# Exploring an antibody interface with PA4608

The target is the cyclic diguanosine monophosphate-binding protein PA4608 from Pseudomonas aeruginosa.

Target sequence: MSDQHDERRRFHRIAFDADSEILQGERRWEVLLHDVSLHGILVGQPQDWNGDPQRPFEARLYLGLDVLIRMEISLAWARDGLLGFECQHIDLDSISHLRRLVELNLGDEELLERELALLVSAHDD

Starting antibody Fv, with heavy (HC) and light (LC) chains each numbered sequentially: VH: EVTLKESGPALVKPTQTLTLTCTFSGFSFSTGGIGLGWIRQPPGKALEWLANIDVFGYEYYNPSLKNRLTISKDTSKNQVVLTMTNMDPVDTATYYCARVTRLAIEVWGQGTMVTVSS VL: DIQMTQSPSSLSASVGDRVTITCLASEDIEETLAWYQQKPGKAPKLLIYAADNLESGVPSRFSGSGSGTDYTLTISSLQPEDFATYYCQQQQNGRFTFGGGTKVEIK

The predicted pose of the binder on its target:
Amino acid sequence: MSDQHDERRRFHRIAFDADSEILQGERRWEVLLHDVSLHGILVGQPQDWNGDPQRPFEARLYLGLDVLIRMEISLAWARDGLLGFECQHIDLDSISHLRRLVELNLGDEELLERELALLVSAHDD
Amino acid sequence: EVTLKESGPALVKPTQTLTLTCTFSGFSFSTGGIGLGWIRQPPGKALEWLANIDVFGYEYYNPSLKNRLTISKDTSKNQVVLTMTNMDPVDTATYYCARVTRLAIEVWGQGTMVTVSS
Amino acid sequence: DIQMTQSPSSLSASVGDRVTITCLASEDIEETLAWYQQKPGKAPKLLIYAADNLESGVPSRFSGSGSGTDYTLTISSLQPEDFATYYCQQQQNGRFTFGGGTKVEIK
């Protein structure tokens, strides 16, 4: 019997090992990105982590020589030396970069277009 | 320990296609923020960047040479390959493989001399 | 595309001199500028990245400065091992451009 029931797969995750930053106000932490999706990111918890879970964060993902993805994120969970963040807002430039990266690495452009359309409609405030 | 080794022909005839291979070790080409690239230097002349490829497969080319260059990666072999078409004697140079980041060219190979002559 | 104009193309100097080399970018490169030293027959060596960050193991007599389009490499007191050719290089958008180089020769 599976212990998972409320984490239905909605979006493809792109697994990368990448240096990234999490920011909150004037605080910043260098983190290792483990995966990124249109819903959020998974990162390794830095040793000096003291982020306020009640306030939003900004993620800056440096995924290529010219690829910066920016997300407004909120902390969803912390366990086993990992931090799971949910995406609250992602700008159009960042979505375009993510689309191109998935297209180049996964080759499923049609699925990606559907997932991006779902994300944009869900986060259109 | 990062190493980069260029391999390919030392002599190419005009109009032929040059293929250079960079074999790397000491790092995984899956870490974000890094790339591999090619730079050349004709004898006694300045450095000229040719092409980069990053871990996500984005390809970057010197615009003045774009129609002649193709860069590709084979991560299963730890290799990056550059092809350059329609070689000419002016393309005689030392060709360097390099590991690059968003901020710098961190590590250079020793380079391989390619002479283009009849 | 971004052009880098490096000056001077060559200079003669004595040990102990302060040496200044400049690079001008054709547009704002947001401090994505690096400096390299190359000795004859050798691959280039990184000195400075992100305009003013000294690479590990590089002597403190080397320094970089600048912003926007204007960048400078300074050697505060030239040493015998510093006679070499120096290159600046920008890397906006994953595309690199080198300056033309500056050959520093003994006077």

Every structure and effect described here comes from comparing computed models of the complex, and none was measured.

## The HC second loop and its neighbors

What happens with isoleucine in place of HC Phe56, alanine in place of LC Gln91 and leucine in place of LC Arg95? The phenylalanine rests on target Leu63 and Leu101, while neither LC residue keeps contact with the target. Predicted stability is about the same, so the starting design remains the template, the design on which the next candidate is built. Ile56 meets target Val67 and Leu104 and makes a backbone hydrogen bond to target Arg100, apparently trading one set of hydrophobic contacts for another.

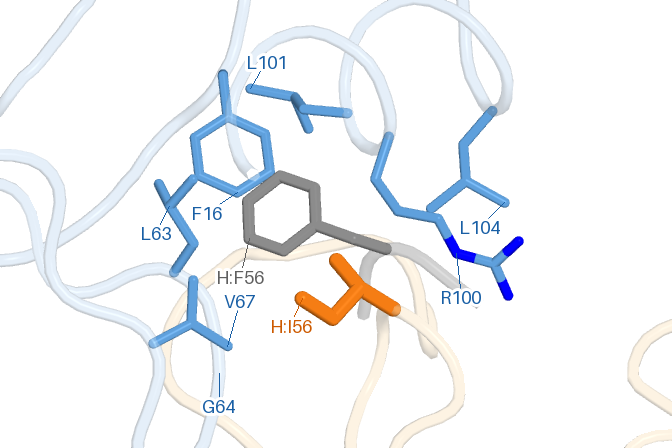
Isoleucine (orange) in place of HC Phe56 (gray), with target residues including Leu63, Val67, Leu101 and Leu104 in blue. Only one of the repeated predictions is pictured each time, with dashes for its possible hydrogen bonds; only those that persist from model to model count as bonds in the text.

What does lysine do in place of LC Asn93, which lies against target Asp66? It is expected to help slightly, and this candidate becomes the template. Lys93 touches the same aspartate. Opposite charges may account for the small gain, although no salt bridge appears.

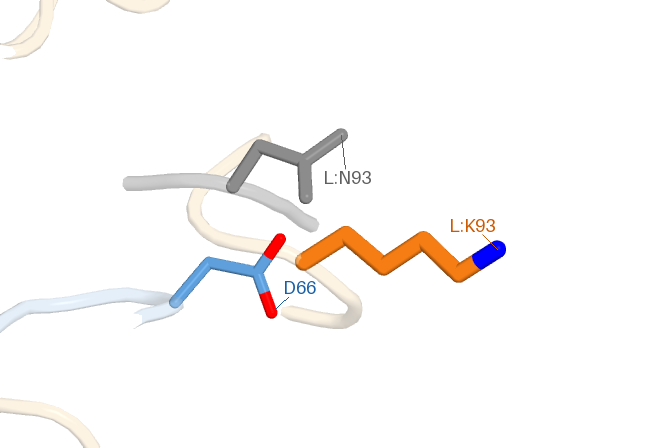
Lysine in place of LC Asn93, beside target Asp66.

How does the template respond to asparagine in place of HC Thr31, tyrosine in place of HC Gly33 and asparagine in place of HC Asp54? Thr31 grazes target Phe16 and Asp17, and Gly33 shares a backbone hydrogen bond with target Leu63. Asp54 touches target Leu65 and hydrogen-bonds to its backbone. The combination is predicted to destabilize the complex greatly and is dropped. No reliable binding arrangement emerges. Crowding at position 33 or loss of the charged hydrogen-bond acceptor at 54 could be responsible.

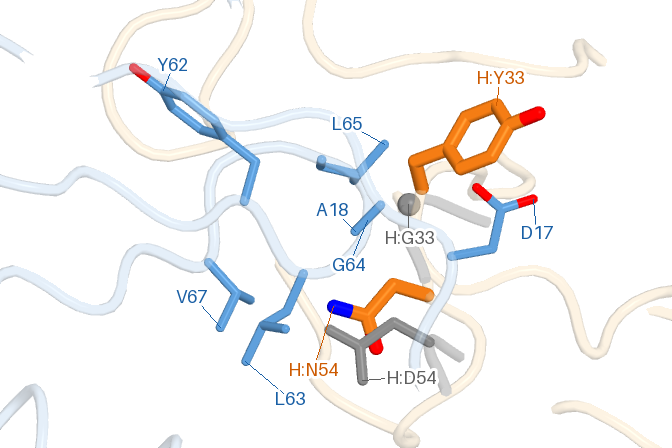
Asparagine in place of HC Asp54 and tyrosine in place of HC Gly33, with target Asp17, Tyr62, Leu63 and Leu65.

What about histidine in place of HC Phe56, glutamine in place of HC Tyr58 and tyrosine in place of LC Lys93? In this template, Phe56 contacts target Leu63, Gly64, Val67 and Leu101, and its backbone bonds to target Arg100. Tyr58 leans on target Val67 and Arg100, and Lys93 on target Asp66. These replacements are expected to hurt, and the template stands. The antibody's placement is too uncertain to assign contacts, but more polar side chains at 56 and 58 plausibly suit this largely hydrophobic patch less well.

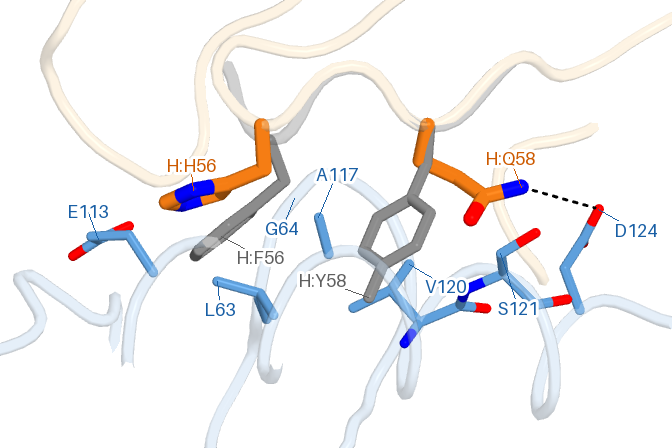
Histidine in place of HC Phe56 and glutamine in place of HC Tyr58, with the old binder overlaid on the new pose and target Leu63, Gly64, Ala117 and Val120 drawn.

How does a candidate fare with methionine in place of HC Ile34, leucine in place of HC Phe56 and asparagine in place of LC Thr32? Ile34 only brushes target Leu65, Phe56 occupies the patch just described, and Thr32 has no lasting target contact. The set is predicted to stabilize the complex and is carried forward. Leu56 retains target Leu63, Val67 and Leu101 and the bond to Arg100, while the other two positions gain no contacts. Leucine may fit more comfortably than a rigid ring, though its contribution cannot be separated from theirs.

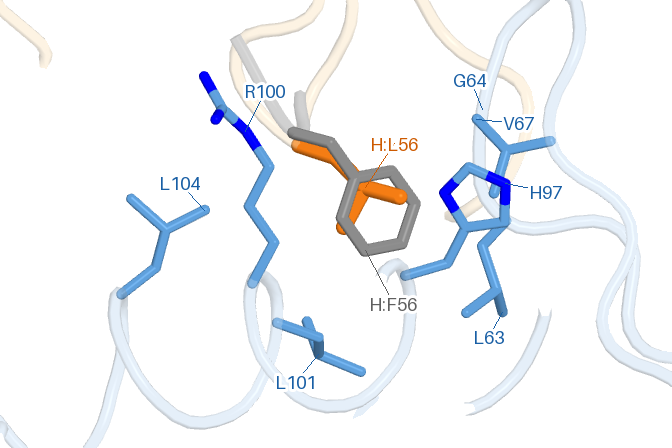
Leucine in place of HC Phe56, among target Leu63, Val67, Arg100 and Leu101.

What follows from leucine in place of HC Gly57, arginine in place of HC Leu103 and glycine in place of LC Lys93? Gly57 makes a backbone hydrogen bond to target Arg100, Leu103 has no steady partner on the target, and Lys93 touches target Asp66. Together the replacements are expected to help, and all three enter the template. Leu57 keeps the backbone bond and adds contact with Leu104 on a target helix. Arg103 makes no consistent contact and Gly93 scarcely reaches the aspartate, so the added hydrophobic packing is the likeliest explanation.

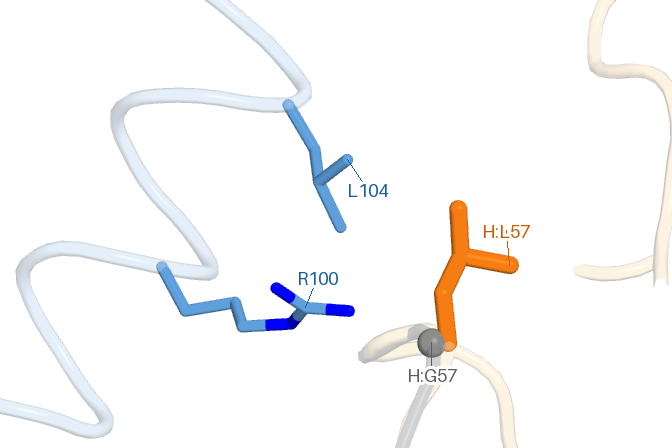
Leucine in place of HC Gly57, with target Arg100 and Leu104.

## Around target Phe16, Asp17 and Leu63

What is the effect of valine in place of HC Gly32, whose backbone hydrogen-bonds to that of target Asp17? This single replacement is predicted to destabilize the complex and is not kept. Val32 meets target Phe16, Leu63 and Leu101, and nearby HC residues gain contacts too. However, the bonds from HC Gly33 to target Leu63 and from HC Leu57 to target Arg100 disappear. Making room for a branched side chain seems to cost more than the extra packing returns.

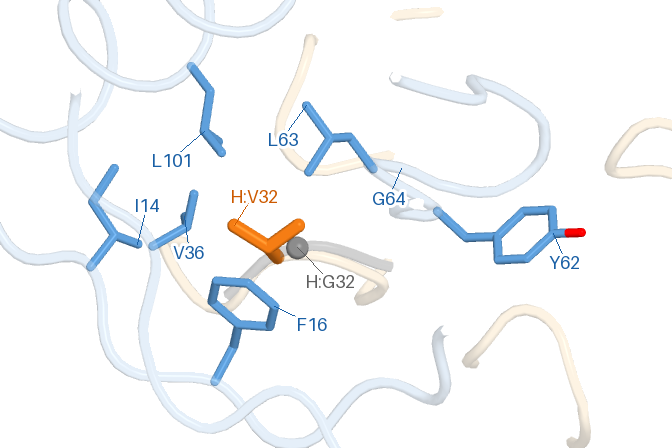
Valine in place of HC Gly32, with the old binder overlaid on the new pose near target Phe16, Leu63 and Leu101.

And isoleucine in place of HC Gly33, the backbone partner of target Leu63? It is expected to hurt, so glycine stays. Ile33 lies against target Tyr62 instead. Although HC Ser30 and Thr31 find new partners, HC Gly32 loses its bond to target Asp17, and HC Tyr60 loses its bond to the backbone of target Asp66. Having no side chain here probably lets the loop sit close to the target's backbone.

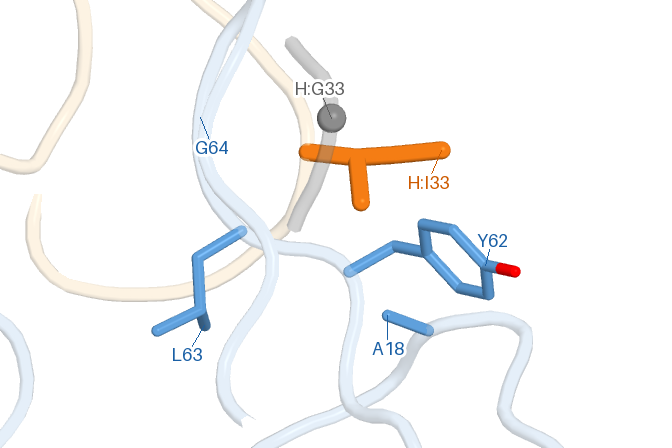
Isoleucine in place of HC Gly33, with target Ala18, Tyr62, Leu63 and Gly64.

What comes of serine in place of HC Val55, valine in place of HC Ile105 and aspartate in place of LC Glu30? Only Val55 has a steady target contact, with Phe16. Predicted stability hardly moves, and the template is retained. Ser55 merely skims target Gly64 and Leu104, and HC Gly32 and Gly33 lose their backbone bonds. New interactions may compensate, including a salt bridge from HC Arg103 to target Asp19 and a hydrogen bond from HC Ser30 to target Asn105.

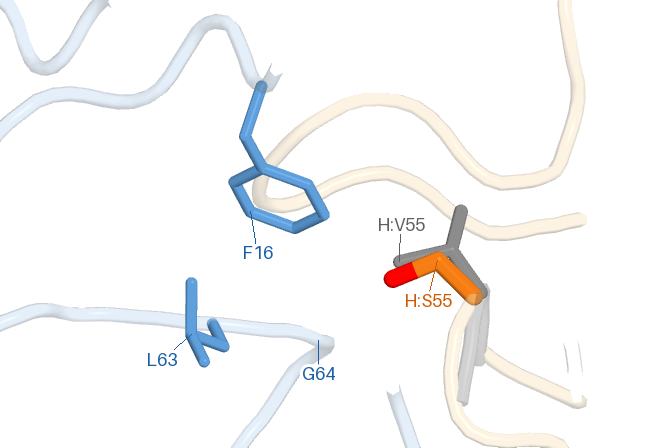
Serine in place of HC Val55, with target Phe16, Leu63 and Gly64.

## The target helix and the HC second and third loops

What happens with tyrosine in place of HC Leu56, phenylalanine in place of HC Thr101 and tryptophan in place of LC Gly94? Leu56 contacts target Val67 and Leu101 and bonds to target Arg100. Thr101 and Gly94 both graze target Leu65, and Gly94 also grazes target Asp66. This candidate is predicted to destabilize the complex severely and is set aside. The antibody shifts on the target. Tyr56 spreads across the hydrophobic patch without the Arg100 bond, Phe101 reaches target Ala18, and Trp94 covers target Leu65 and Asp66. HC Gly32 and Gly33 lose their backbone bonds. Three large rings together may be more than the original arrangement can hold.

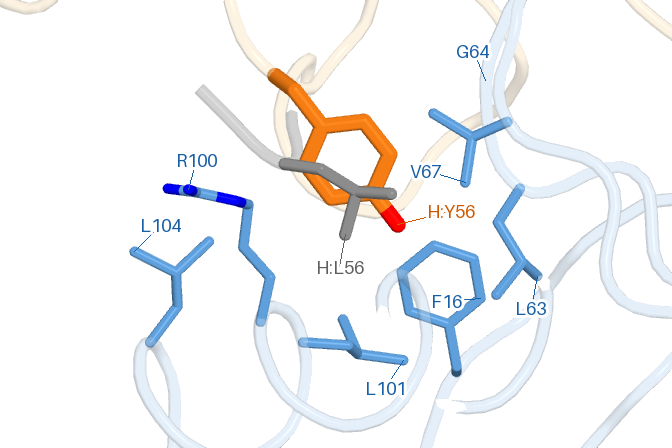
Tyrosine in place of HC Leu56, among target Leu63, Val67, Arg100, Leu101 and Leu104.

How does the complex respond to glycine in place of HC Leu57, asparagine in place of HC Thr101 and valine in place of HC Ile105? Leu57 engages target Arg100 and Leu104, Thr101 lightly touches target Leu65, and Ile105 has no regular contact. The replacements are expected to hurt and are discarded. Gly57 retains only a faint contact with target Arg100, Asn101 still just brushes target Leu65, and HC Tyr58 parts from target His97. A looser hold on the helix probably outweighs a new hydrogen bond from LC Gln91 to the backbone of target Leu65.

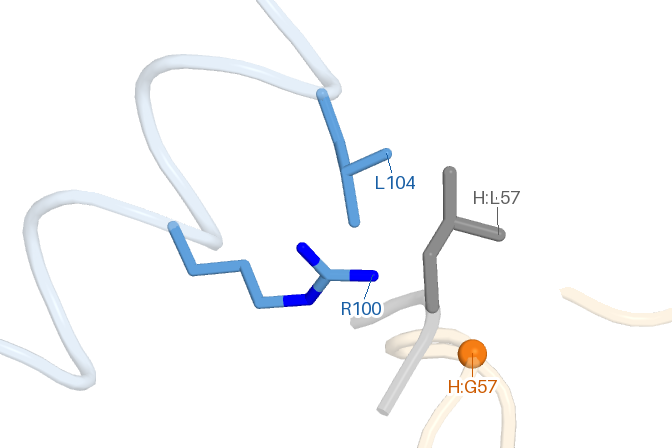
Glycine in place of HC Leu57, with target Arg100 and Leu104.

What if glycine in place of HC Leu57 comes with serine in place of HC Val55 and aspartate in place of LC Glu30? Leu57 starts against the target helix, Val55 against target Phe16, and Glu30 without a steady contact. The candidate is predicted to destabilize the complex, leaving the template unchanged. Gly57 keeps the bond to target Arg100 but lacks the Leu104 contact. HC Tyr58 again loses its bond to target His97, and the HC first loop's backbone bonds rearrange. The other two replacements appeared earlier in a neutral candidate, which points to the missing leucine side chain as the likely cause.

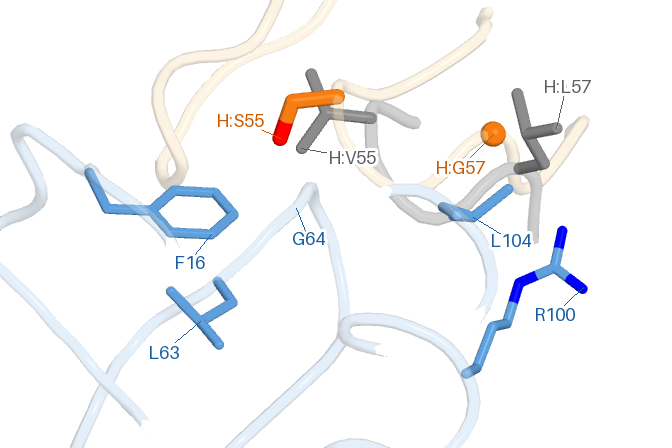
Glycine in place of HC Leu57 and serine in place of HC Val55, with target Phe16, Gly64, Arg100 and Leu104.

## The HC first loop and the surroundings of target Leu65

What about asparagine in place of HC Ser30, aspartate in place of LC Glu30 and isoleucine in place of LC Phe96? The serine just reaches target Phe16, and neither LC residue holds a target contact. The set is expected to make little difference and is not adopted. Asn30 hydrogen-bonds to target Asn105, Ile96 meets target Leu65, and HC Thr31 takes over the bond to target Asp17 from HC Gly32. HC Gly33 and Asp54 lose their bonds to the target backbone, so gains and losses appear to cancel.

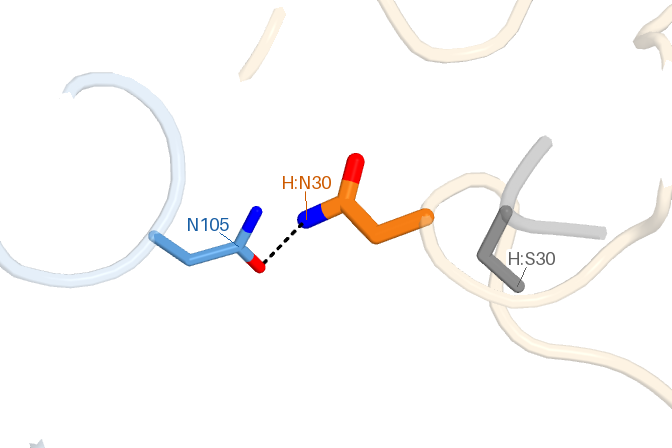
Asparagine in place of HC Ser30, beside target Asn105.

What results from leucine in place of HC Gly35, tryptophan in place of HC Asp54 and valine in place of LC Gly94? Both glycines skim target Leu65, and Gly94 also skims target Asp66. Asp54 sits against target Gly64 and Leu65, bonding to the latter's backbone. These replacements are expected to hurt badly and are rejected. The model finds no dependable placement for the antibody. Added bulk around target Leu65 may shut out that loop, but no single replacement can be blamed.

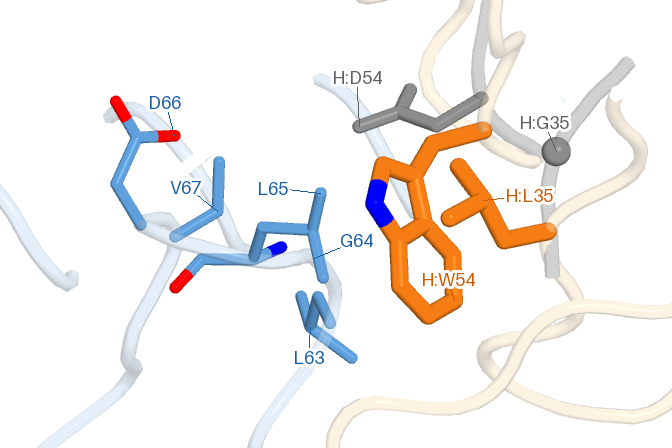
Tryptophan in place of HC Asp54 and leucine in place of HC Gly35, with the target loop from Leu63 to Val67.

## The whole interface

Which design comes out best? It is the sixth candidate, which carries HC Met34, Leu56, Leu57 and Arg103 with LC Asn32 and Gly93. Together these are predicted to stabilize the complex greatly relative to the start, with moderate confidence in the modelled interface.

Its sequence: VH: EVTLKESGPALVKPTQTLTLTCTFSGFSFSTGGMGLGWIRQPPGKALEWLANIDVLLYEYYNPSLKNRLTISKDTSKNQVVLTMTNMDPVDTATYYCARVTRRAIEVWGQGTMVTVSS VL: DIQMTQSPSSLSASVGDRVTITCLASEDIEENLAWYQQKPGKAPKLLIYAADNLESGVPSRFSGSGSGTDYTLTISSLQPEDFATYYCQQQQGGRFTFGGGTKVEIK

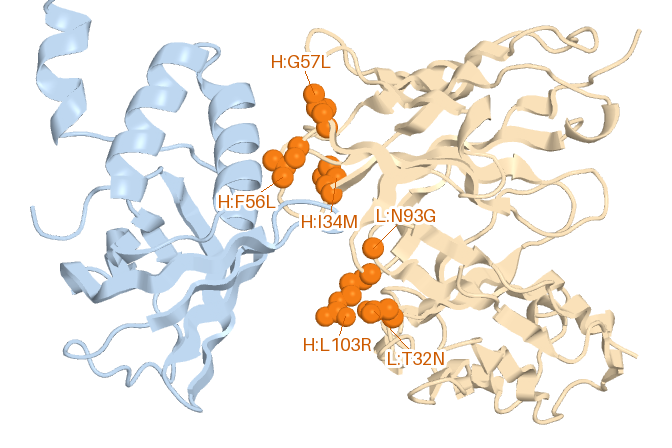
The whole final complex, with the target in pale blue, the binder in pale orange and side chains that differ from the start as orange spheres.

What does PA4608 want from a binder? The predictions favor holding both its Leu63 to Val67 loop and the helix bearing His97, Arg100, Leu101 and Leu104. Medium-sized hydrophobic side chains suit HC 56 and 57, with leucine at both in the best design. Beside them, HC Tyr58 supplies a ring for packing and a hydrogen bond to target His97. HC Asn52, Asp54, Tyr60, Val100 and Arg102 surround target Leu65. Aspartate looks the safest choice at HC 54, although it is only ever replaced alongside other residues.

The predictions also favor glycine at HC 32 and 33, where single branched replacements hurt. Their particular backbone bonds seem exchangeable, since some candidates lose them without a net penalty. Lysine at LC 93 offers a slight predicted benefit, but the best design does without it. The changes to avoid are bulk at those two HC glycines, removal of the HC Leu57 side chain and, less certainly, polar replacements at HC 56 and 58 or several large side chains crowded around the target loop.